The target is a 4Fe-4S dicluster domain-containing protein from a Nitrososphaeria archaeon.

Target sequence (residues cited without a prefix): MFNNMVSQFLSMSTWRGVPREIIPWYPTVIDELCNGCQKCFRMCPTKVYEWNEEKSVPIVRDPLKCIVGCSNCANACPTKAIMFPPIEILSSFERF

Starting antibody Fv (heavy chain H:, light chain L:, each numbered sequentially): VH: QVQLQQSGPELVKPGASVKISCKASGYTFTDHYMNWVKQRPGQGLEWIGRISPKDGKANYSEKFKGKATLTADKSSSTAYMHLSSLTSVDSAVYFCAREGDDDDDLLLMLYWGQGTSVTVSS VL: DILLTQSPAILSVSPGERVSLSCRASQSIGKELHWYQQRTNGSPRPLIKYASTLVSGIPSRFSGSGSGTDFTLNINSVESEDIADYFCQQVYSRYRTFGAGTKLELK

Structure prediction before any mutation:
């Protein structure tokens, strides 16, 4: 059960009947604000990030692995270096 | 028993260069950032920069760009700092310091070397 | 650069007294501040991480408080081994900075 949920999650093709790839829900990192703490990279359950060792900042490597509606990494960022779209954009993808 | 053993004191002339070593033991060298810190007598601590031993990439304080170059040798578990074009303001004790390894210790300089004294004499 | 101002520069106290050391940041840094102790001829060692969290192995007489711009290191009952310099460090910026330190002396 749990392994099936993780595998299905990593291969997700829809969110509420909408193809995942057309939903622009993923983090944007403002490198200049990042302090290099790695909290976002280490906490993400779906491994959206890679780590840039040189700049000590996260790279959004796999944006489509981001759980639609999740912004936990932005909330945990001590320097507010991570941004997401307004949650309201998700209502425009329902119904169609 | 994490240990950072730094190279010994250096007495150098103005305009010369020096390379300070920091040999790490008791942990996996490539898993942690290594920082370098300067302390002049009677003054506070100055952060110089940090290096990832994993890929040799370094991040520097603006003040030390062009002055300090950080490198790491995985095979000997040794970090190095090269200081160029030395002047009297470079006379200081230089420390290496390893960052923490738990989610709660990130960015904390948890383990420190014993320091290396550099004296630039005219 | 974020300036950290520590006060007083030198503090003389009797054994057993409570001590408070101040660190003020030139801008808000949240709780991204660490405290270090450096004994004479020694290397710095961490005491308090993230403003208020005691580092493992540090005696419970040490504590930290504050957020934003004003931070305090407390020593509840000073002991002779606490004679040292104390430095604050901010890690809010990628470009870390330290305060100039407070020297603690016993009378």
């Amino acid at each position: 059960m749990f392994n099936n949920m993780v595998s299905q999650f990593l291969s997700m093709s829809t969110w509420r009947g909408v193809p995942r790839e057309i939903i622009p829900w993923y983090p944007t990192v403002i490198d200049e604000l990042c302090n290099g703490c790695q909290k976002c990279f280490r906490m993400c359950p779906t491994k959206v990030y890679e780590w840039n060792e040189e700049k000590s900042v996260p790279i959004v490597r796999d944006p489509l692995k981001c759980i639609v509606g999740c912004s936990n990494c932005a909330n945990a960022c001590p320097t507010k270096a991570i941004m997401f779209p307004p949650i309201e954009i998700l209502s425009s993808f329902e119904r169609f | 028993q994490v240990q950072l053993q730094q190279s010994g004191p250096e007495l150098v002339k103005p305009g010369a260069s020096v390379k300070i070593s920091c040999k790490a033991s008791g942990y996996t060298f490539t898993d942690h950032y290594m920082n370098w810190v300067k302390q002049r007598p009677g003054q506070g601590l100055e952060w110089i920069g940090r290096i990832s031993p994993k890929d040799g990439k370094a991040n520097y304080s603006e003040k030390f760009k062009g002055k300090a170059t950080l490198t790491a040798d995985k095979s000997s578990s040794t970090a190095y700092m090269h200081l160029s074009s030395l002047t009297s303001v470079d006379s200081a004790v230089y420390f290496c310091a390893r960052e923490g390894d738990d989610d709660d210790d990130l960015l904390l300089m948890l383990y420190w070397g014993q320091g290396t004294s550099v004296t630039v004499s005219s | 650069d974020i300036l950290l101002t520590q006060s007083p520069a030198i503090l003389s106290v009797s054994p057993g007294e409570r001590v408070s050391l101040s660190c003020r940041a030139s801008q808000s840094i949240g709780k991204e501040l660490h405290w270090y102790q450096q004994r004479t001829n020694g290397s710095p060692r961490p005491l308090i991480k993230y403003a208020s969290t005691l580092v493992s192995g540090i005696p419970s007489r040490f504590s930290g408080s504050g957020s934003g711009t004003d931070f305090t290191l407390n020593i509840n009952s000073v002991e002779s081994e606490d004679i040292a310099d104390y430095f604050c460090q901010q890690v809010y910026s990628r470009y870390r900075t330290f305060g100039a330190g407070t020297k603690l002396e016993l009378k």

Every structure and outcome here is a computed prediction, not a laboratory measurement.

## Trial 1: H:L107 and L:S93

With H:L107->I and L:S93->D in place, the binder is predicted to bind far worse than the starting design. H:L107, in CDR-H3, rests against the target loop residues N35 and C37, while L:S93, in CDR-L3, only grazes N35. The variant cannot be placed reliably on the target, so its new contacts are unknown.

Isoleucine branches closer to the backbone than leucine, and aspartate brings a charge to the edge of the same loop. Either could spoil the fit. Both mutations are dropped, and the starting design remains the current lead.

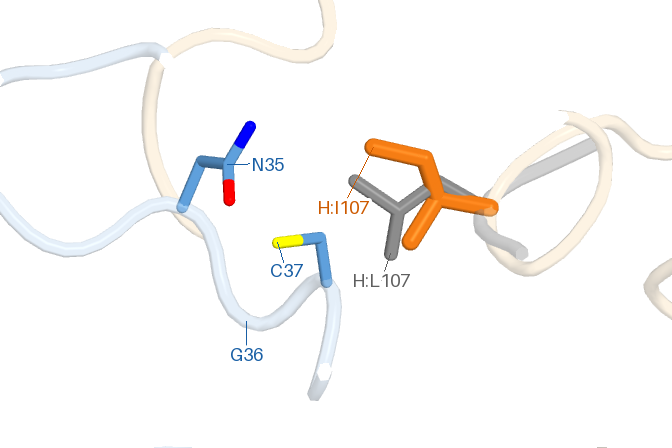
H:L107->I beside N35, G36 and C37, with the old side chain gray, the new one orange and target residues blue. Throughout, dashed lines are the polar contacts of just the one model drawn; the text goes by what most predictions agree on, which may be fewer bonds.

## Trial 2: H:A58 and H:L106

Against the current lead, H:A58->S with H:L106->F likely loses on predicted binding, and by a wide margin. H:A58, in CDR-H2, makes only a glancing contact with E54. H:L106, in CDR-H3, is more deeply engaged, lying against C37, Q38 and the helical residue R42.

No dependable model of the new complex emerges. A rigid aromatic ring may not fit where leucine does, although the serine cannot be ruled out as the cause. Neither mutation is kept.

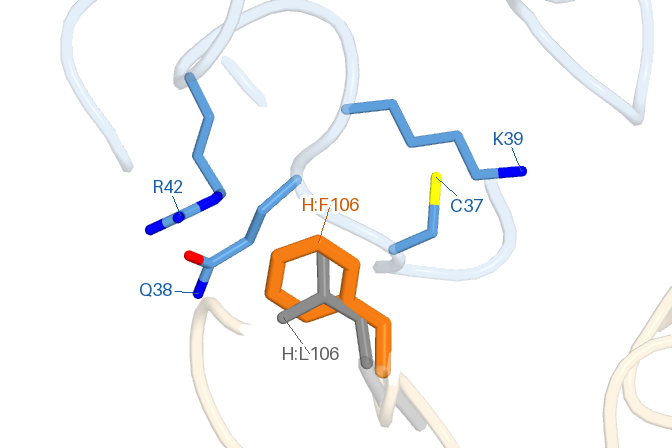
H:L106->F with target residues C37, Q38, K39 and R42.

## Trial 3: H:K57 and L:R94

After H:K57->N and L:R94->V, predicted affinity falls sharply relative to the current lead. H:K57, in CDR-H2, lies against E54, and L:R94, in CDR-L3, hydrogen-bonds to the backbone of D31 and K55.

The variant's position on the target is uncertain. Valine has no side-chain donor to replace those of arginine, and asparagine is shorter than lysine and uncharged. Both ends of this pair give something up, so the loss cannot be assigned to either, and both are discarded.

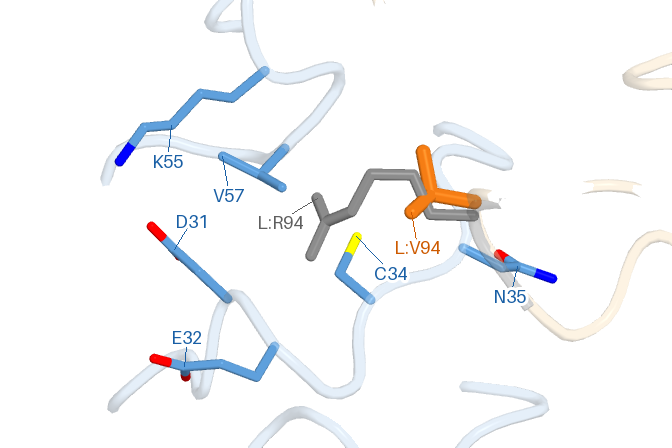
L:R94->V, with the variant laid onto the earlier design's pose, near D31, E32, C34, N35, K55 and V57.

## Trial 4: H:K54 and L:R96

H:K54->H together with L:R96->K is a probable impairment to modelled binding. In the current lead, H:K54 of CDR-H2 forms a salt bridge with E53, and L:R96 of CDR-L3 hydrogen-bonds to the N35 backbone.

Histidine is mostly neutral at physiological pH and makes a poor salt-bridge partner. Lysine keeps the charge of arginine but lacks its reach and its flat array of donors. Either interaction may suffer, but the variant gives no trustworthy pose in which to check. The current lead stands.

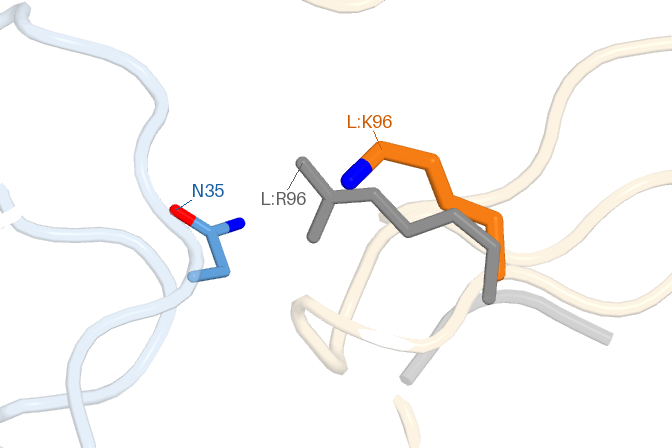
L:R96->K beside target residue N35.

## Trial 5: H:K57

With H:K57->I alone, the binder is expected to bind far worse than the current lead. The lysine's contact with E54 has no clear successor, because the variant does not settle into a reliable pose.

This part of the target is acidic, with E53 next to E54, and the binder has its own H:D55 close by. Removing a positive charge may be costly in these surroundings, though that is only an inference. The mutation is not kept.

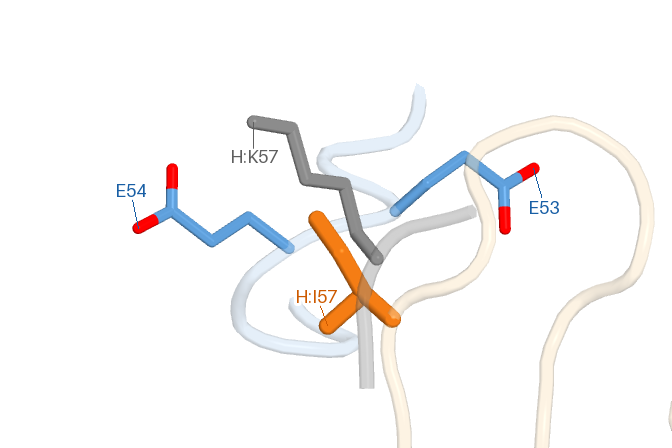
H:K57->I beside target residues E53 and E54.

## Trial 6: H:D55 and H:D102

Against the current lead, H:D55->S with H:D102->S likely wins on predicted binding. H:D55, in CDR-H2, presses against E53, placing like charges together, whereas the serine only brushes it. In CDR-H3, position H:102 touches R42 lightly both before and after. H:L106 gains a contact with K39.

Relief of repulsion at E53 is a plausible explanation, as is thinning the run of aspartates in CDR-H3. The pair does not separate these effects. Both serines pass into the new lead.

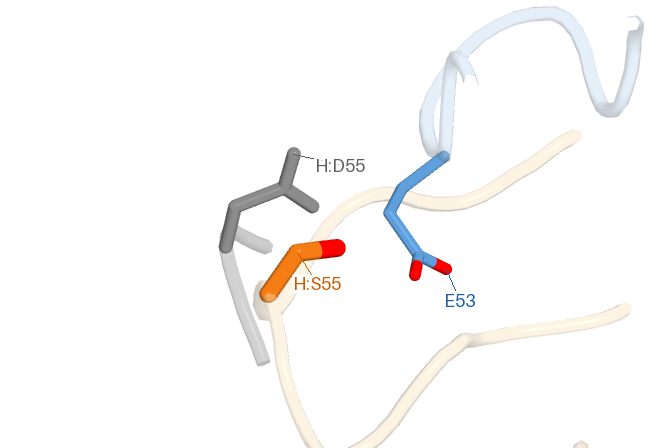
H:D55->S beside target residue E53.

## Trial 7: H:Y33

Following H:Y33->M, computed affinity decreases relative to the current lead. The tyrosine, in CDR-H1, hydrogen-bonds to W51 and E53. Methionine makes neither bond and merely skims S56, and the hydrogen bond from H:R50 to S56 also disappears.

The site appears to need a polar group held on a rigid ring, which a flexible, hydrophobic chain cannot supply. The tyrosine stays.

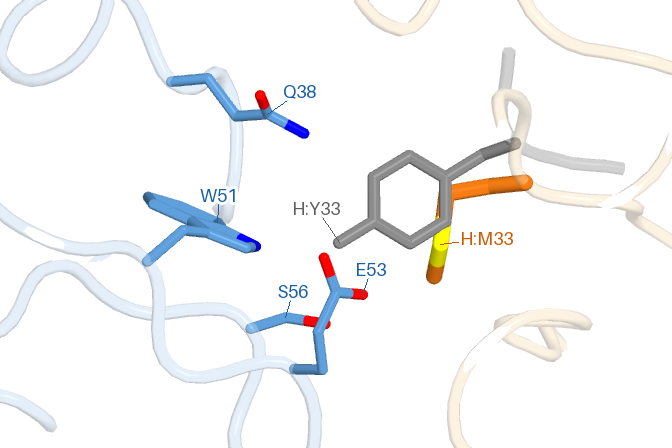
H:Y33->M among target residues Q38, W51, E53 and S56.

## Trial 8: L:V91

L:V91->A probably impairs binding in the model. This CDR-L3 residue bonds to N35 through its backbone, and alanine preserves that bond. The differences lie elsewhere: L:R94 gains a hydrogen bond to the K55 backbone and a contact with S56, while H:R50 loses its bond to the G36 backbone.

These mixed changes do not clearly explain the result. The bulk of valine may support the surrounding loops, and it is retained.

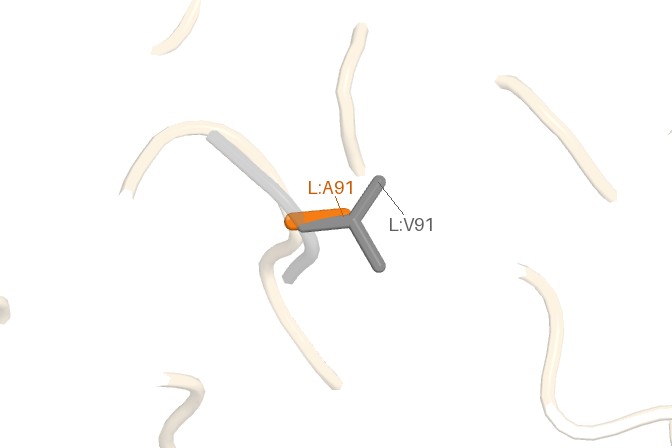
L:V91->A, with no target residue close enough to be drawn.

## Trial 9: H:K57 and L:E32

With H:K57->I and L:E32->Q in place, the binder is predicted to bind better than the current lead. Isoleucine lies against both E53 and E54, where lysine reaches only E54. In CDR-L1, glutamine keeps the glutamate's contact with P78 without its charge. H:Y33 gains a hydrogen bond to Q38 and closer contact with Q38 and E53, while H:S52 loses its bond to E53.

The same isoleucine fares badly in trial 5, so its effect seems to depend on context. With H:D55 gone, the lysine's charge may matter less than packing against the glutamates' carbon chains. The gain could also come from L:E32->Q. Both mutations are carried forward.

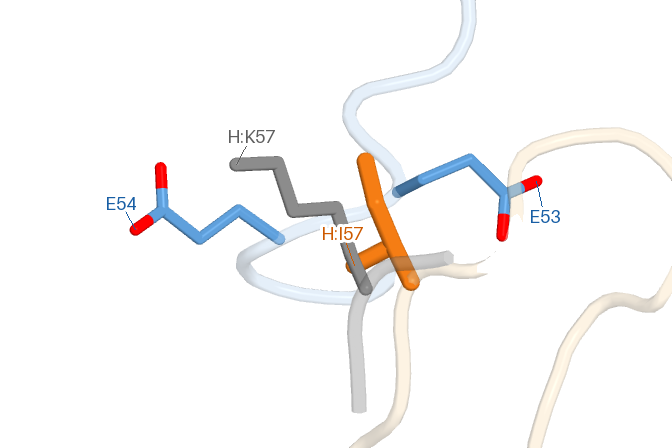
H:K57->I against target residues E53 and E54.

## Trial 10: H:S102

Against the current lead, H:S102->F likely loses on modelled binding. The serine hardly meets R42, whereas phenylalanine lies against both Q38 and R42. At the same time, H:L106 loses its contact with R42.

The ring may be competing with the leucine for the same surface, so added contact at one position need not improve the whole interface. Serine is kept.

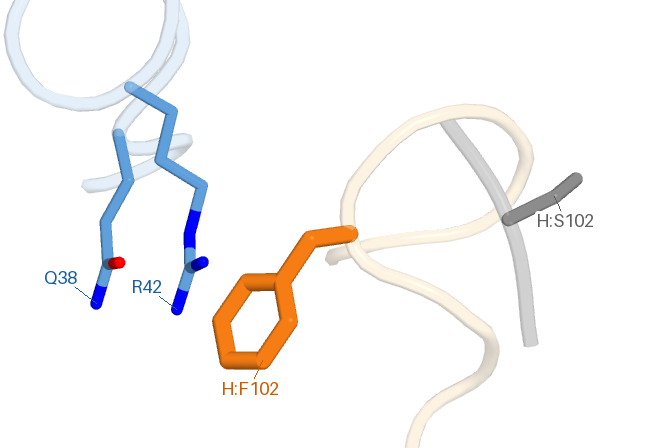
H:S102->F near Q38 and R42, with the old binder laid onto the new pose.

## Trial 11: H:I57 and L:R94

After H:I57->K and L:R94->W, predicted affinity drops far below that of the current lead. There, L:R94 hydrogen-bonds to the backbone of D31, C34 and K55 and nestles against C34, N35, S56 and V57. Tryptophan keeps only faint contact with C34 and N35.

The restored lysine touches E54 but not E53. H:Y33 loses its hold on Q38 and its packing against E53 while gaining a bond to S56, and H:S52 bonds to E53 again. A bulky ring seems ill suited to a site lined with backbone carbonyls, but the reversion may share the cost. Neither mutation is kept.

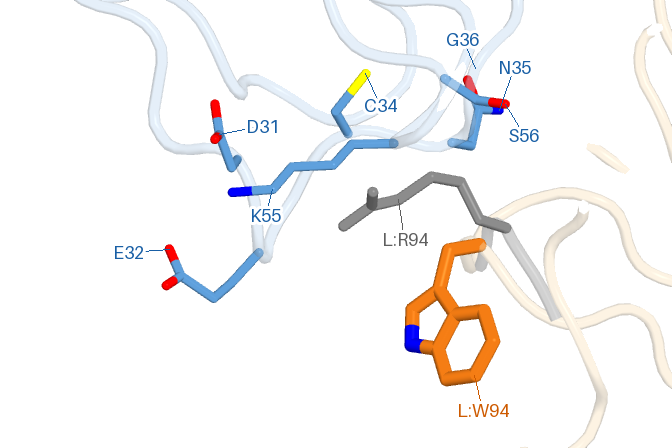
L:R94->W with target residues D31, E32, C34, N35, G36, K55 and S56.

## Trial 12: L:R94

L:R94->K is a probable improvement in predicted binding. Lysine retains the hydrogen bond to the K55 backbone and still lies against C34, N35 and S56. It gives up the bonds to D31 and C34 and the contact with V57.

The contacts alone do not account for the gain, since some are lost. Unlike valine and tryptophan, lysine preserves a long, flexible, positive side chain, and its smaller tip may fit more easily than that of arginine. It joins the current lead.

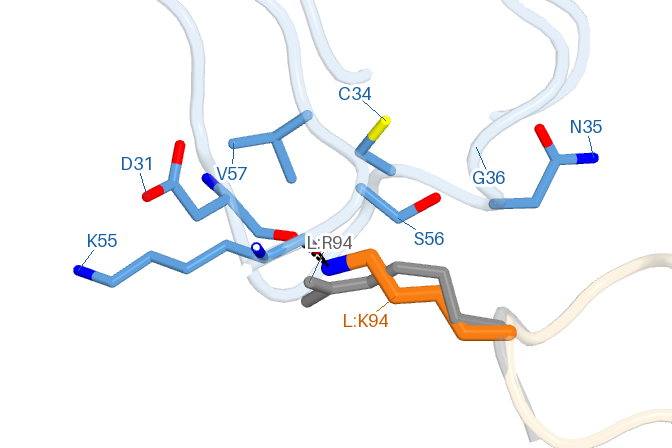
L:R94->K among target residues D31, C34, N35, G36, K55, S56 and V57.

## Trial 13: H:L106

With H:L106->G in place, the binder is expected to bind worse than the current lead. Leucine covers C37, K39 and R42, while glycine makes no lasting contact. The salt bridge between H:D103 and R42 is lost as well.

Removing the side chain leaves this surface uncovered and probably loosens CDR-H3, which would explain the neighbouring loss. Leucine remains.

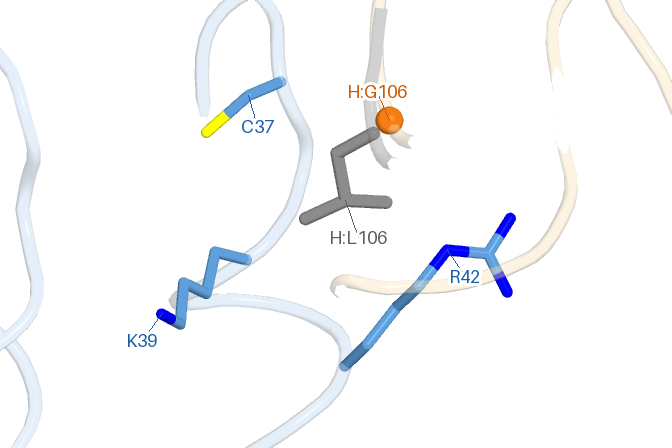
H:L106->G beside target residues C37, K39 and R42.

## Trial 14: L:Y95

Against the current lead, L:Y95->Q likely wins on computed binding. Neither side chain at this CDR-L3 position is in stable contact with the target, and the only gain is that H:S52, on the other chain, now rests against E53.

The contacts offer little explanation. The effect may be indirect, through the shape of the loop bearing L:K94 and L:R96. Glutamine is carried forward.

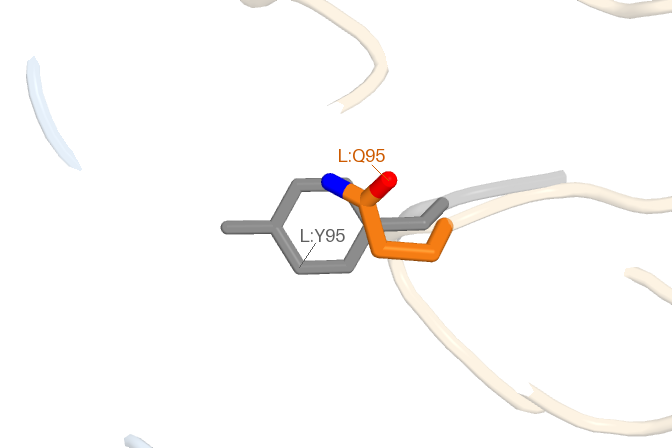
L:Y95->Q, with no target residue near enough to be shown.

## Trial 15: L:R96

Following L:R96->T, predicted affinity decreases relative to the current lead. Arginine hydrogen-bonds to the N35 backbone, whereas threonine has no persistent contact with the target. H:Y33 loses its bonds to Q38 and W51 and its packing against Q38.

New hydrogen bonds form from H:S52 and H:S55 to E53, and from the H:D103 backbone to R42, but apparently do not compensate. The arginine may help set the binder's overall position, a reading consistent with trial 4. It is retained.

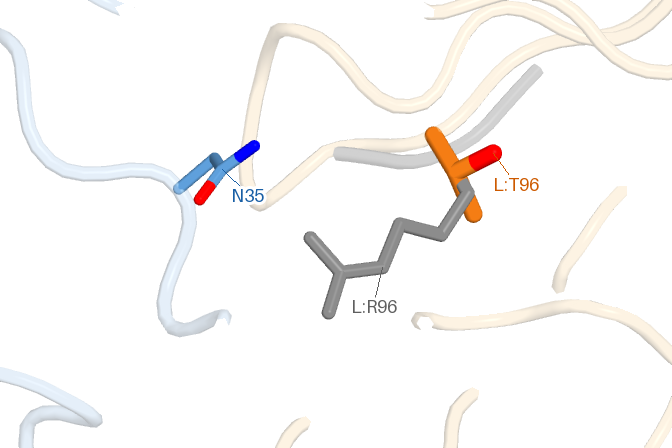
L:R96->T beside target residue N35.

## What the target favors

The best design is the lead from trial 14, carrying H:D55->S, H:K57->I, H:D102->S, L:E32->Q, L:R94->K and L:Y95->Q. It is predicted to bind far better than the starting design, with a confidently modelled interface.

Final sequence: VH: QVQLQQSGPELVKPGASVKISCKASGYTFTDHYMNWVKQRPGQGLEWIGRISPKSGIANYSEKFKGKATLTADKSSSTAYMHLSSLTSVDSAVYFCAREGDSDDDLLLMLYWGQGTSVTVSS VL: DILLTQSPAILSVSPGERVSLSCRASQSIGKQLHWYQQRTNGSPRPLIKYASTLVSGIPSRFSGSGSGTDFTLNINSVESEDIADYFCQQVYSKQRTFGAGTKLELK

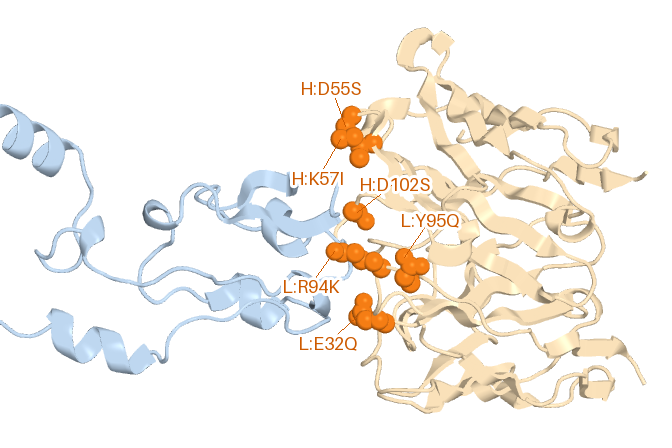
The whole final complex, with the target pale blue, the binder pale orange and the side chains that differ from the start as orange spheres.

Around C34 to G36, the predictions favor long, positive side chains that can reach the target's backbone. L:R96 bonds to N35, H:R50 to G36, and L:K94 lies along C34 and N35 while bonding to K55. Valine is preferred to alanine at L:91, even though its bond to N35 comes from the backbone.

At Q38, W51 and E53, they favor the ring and hydroxyl of H:Y33. Leucines at H:106 and H:107 cover C37, with H:L106 extending to K39 and R42. Beside the acidic E53 and E54, serine at H:55 and isoleucine at H:57 do well, though only as tested in combination, and H:N59 adds hydrogen bonds. L:Q32 and L:Y92 meet P78 and T79.

The predictions argue against shortening L:R96, stripping the side chain from H:L106, replacing H:Y33 with a nonpolar chain, or crowding R42 with an aromatic ring at H:102. More tentatively, they disfavor hydrophobic residues at L:94 and an acidic side chain facing E53.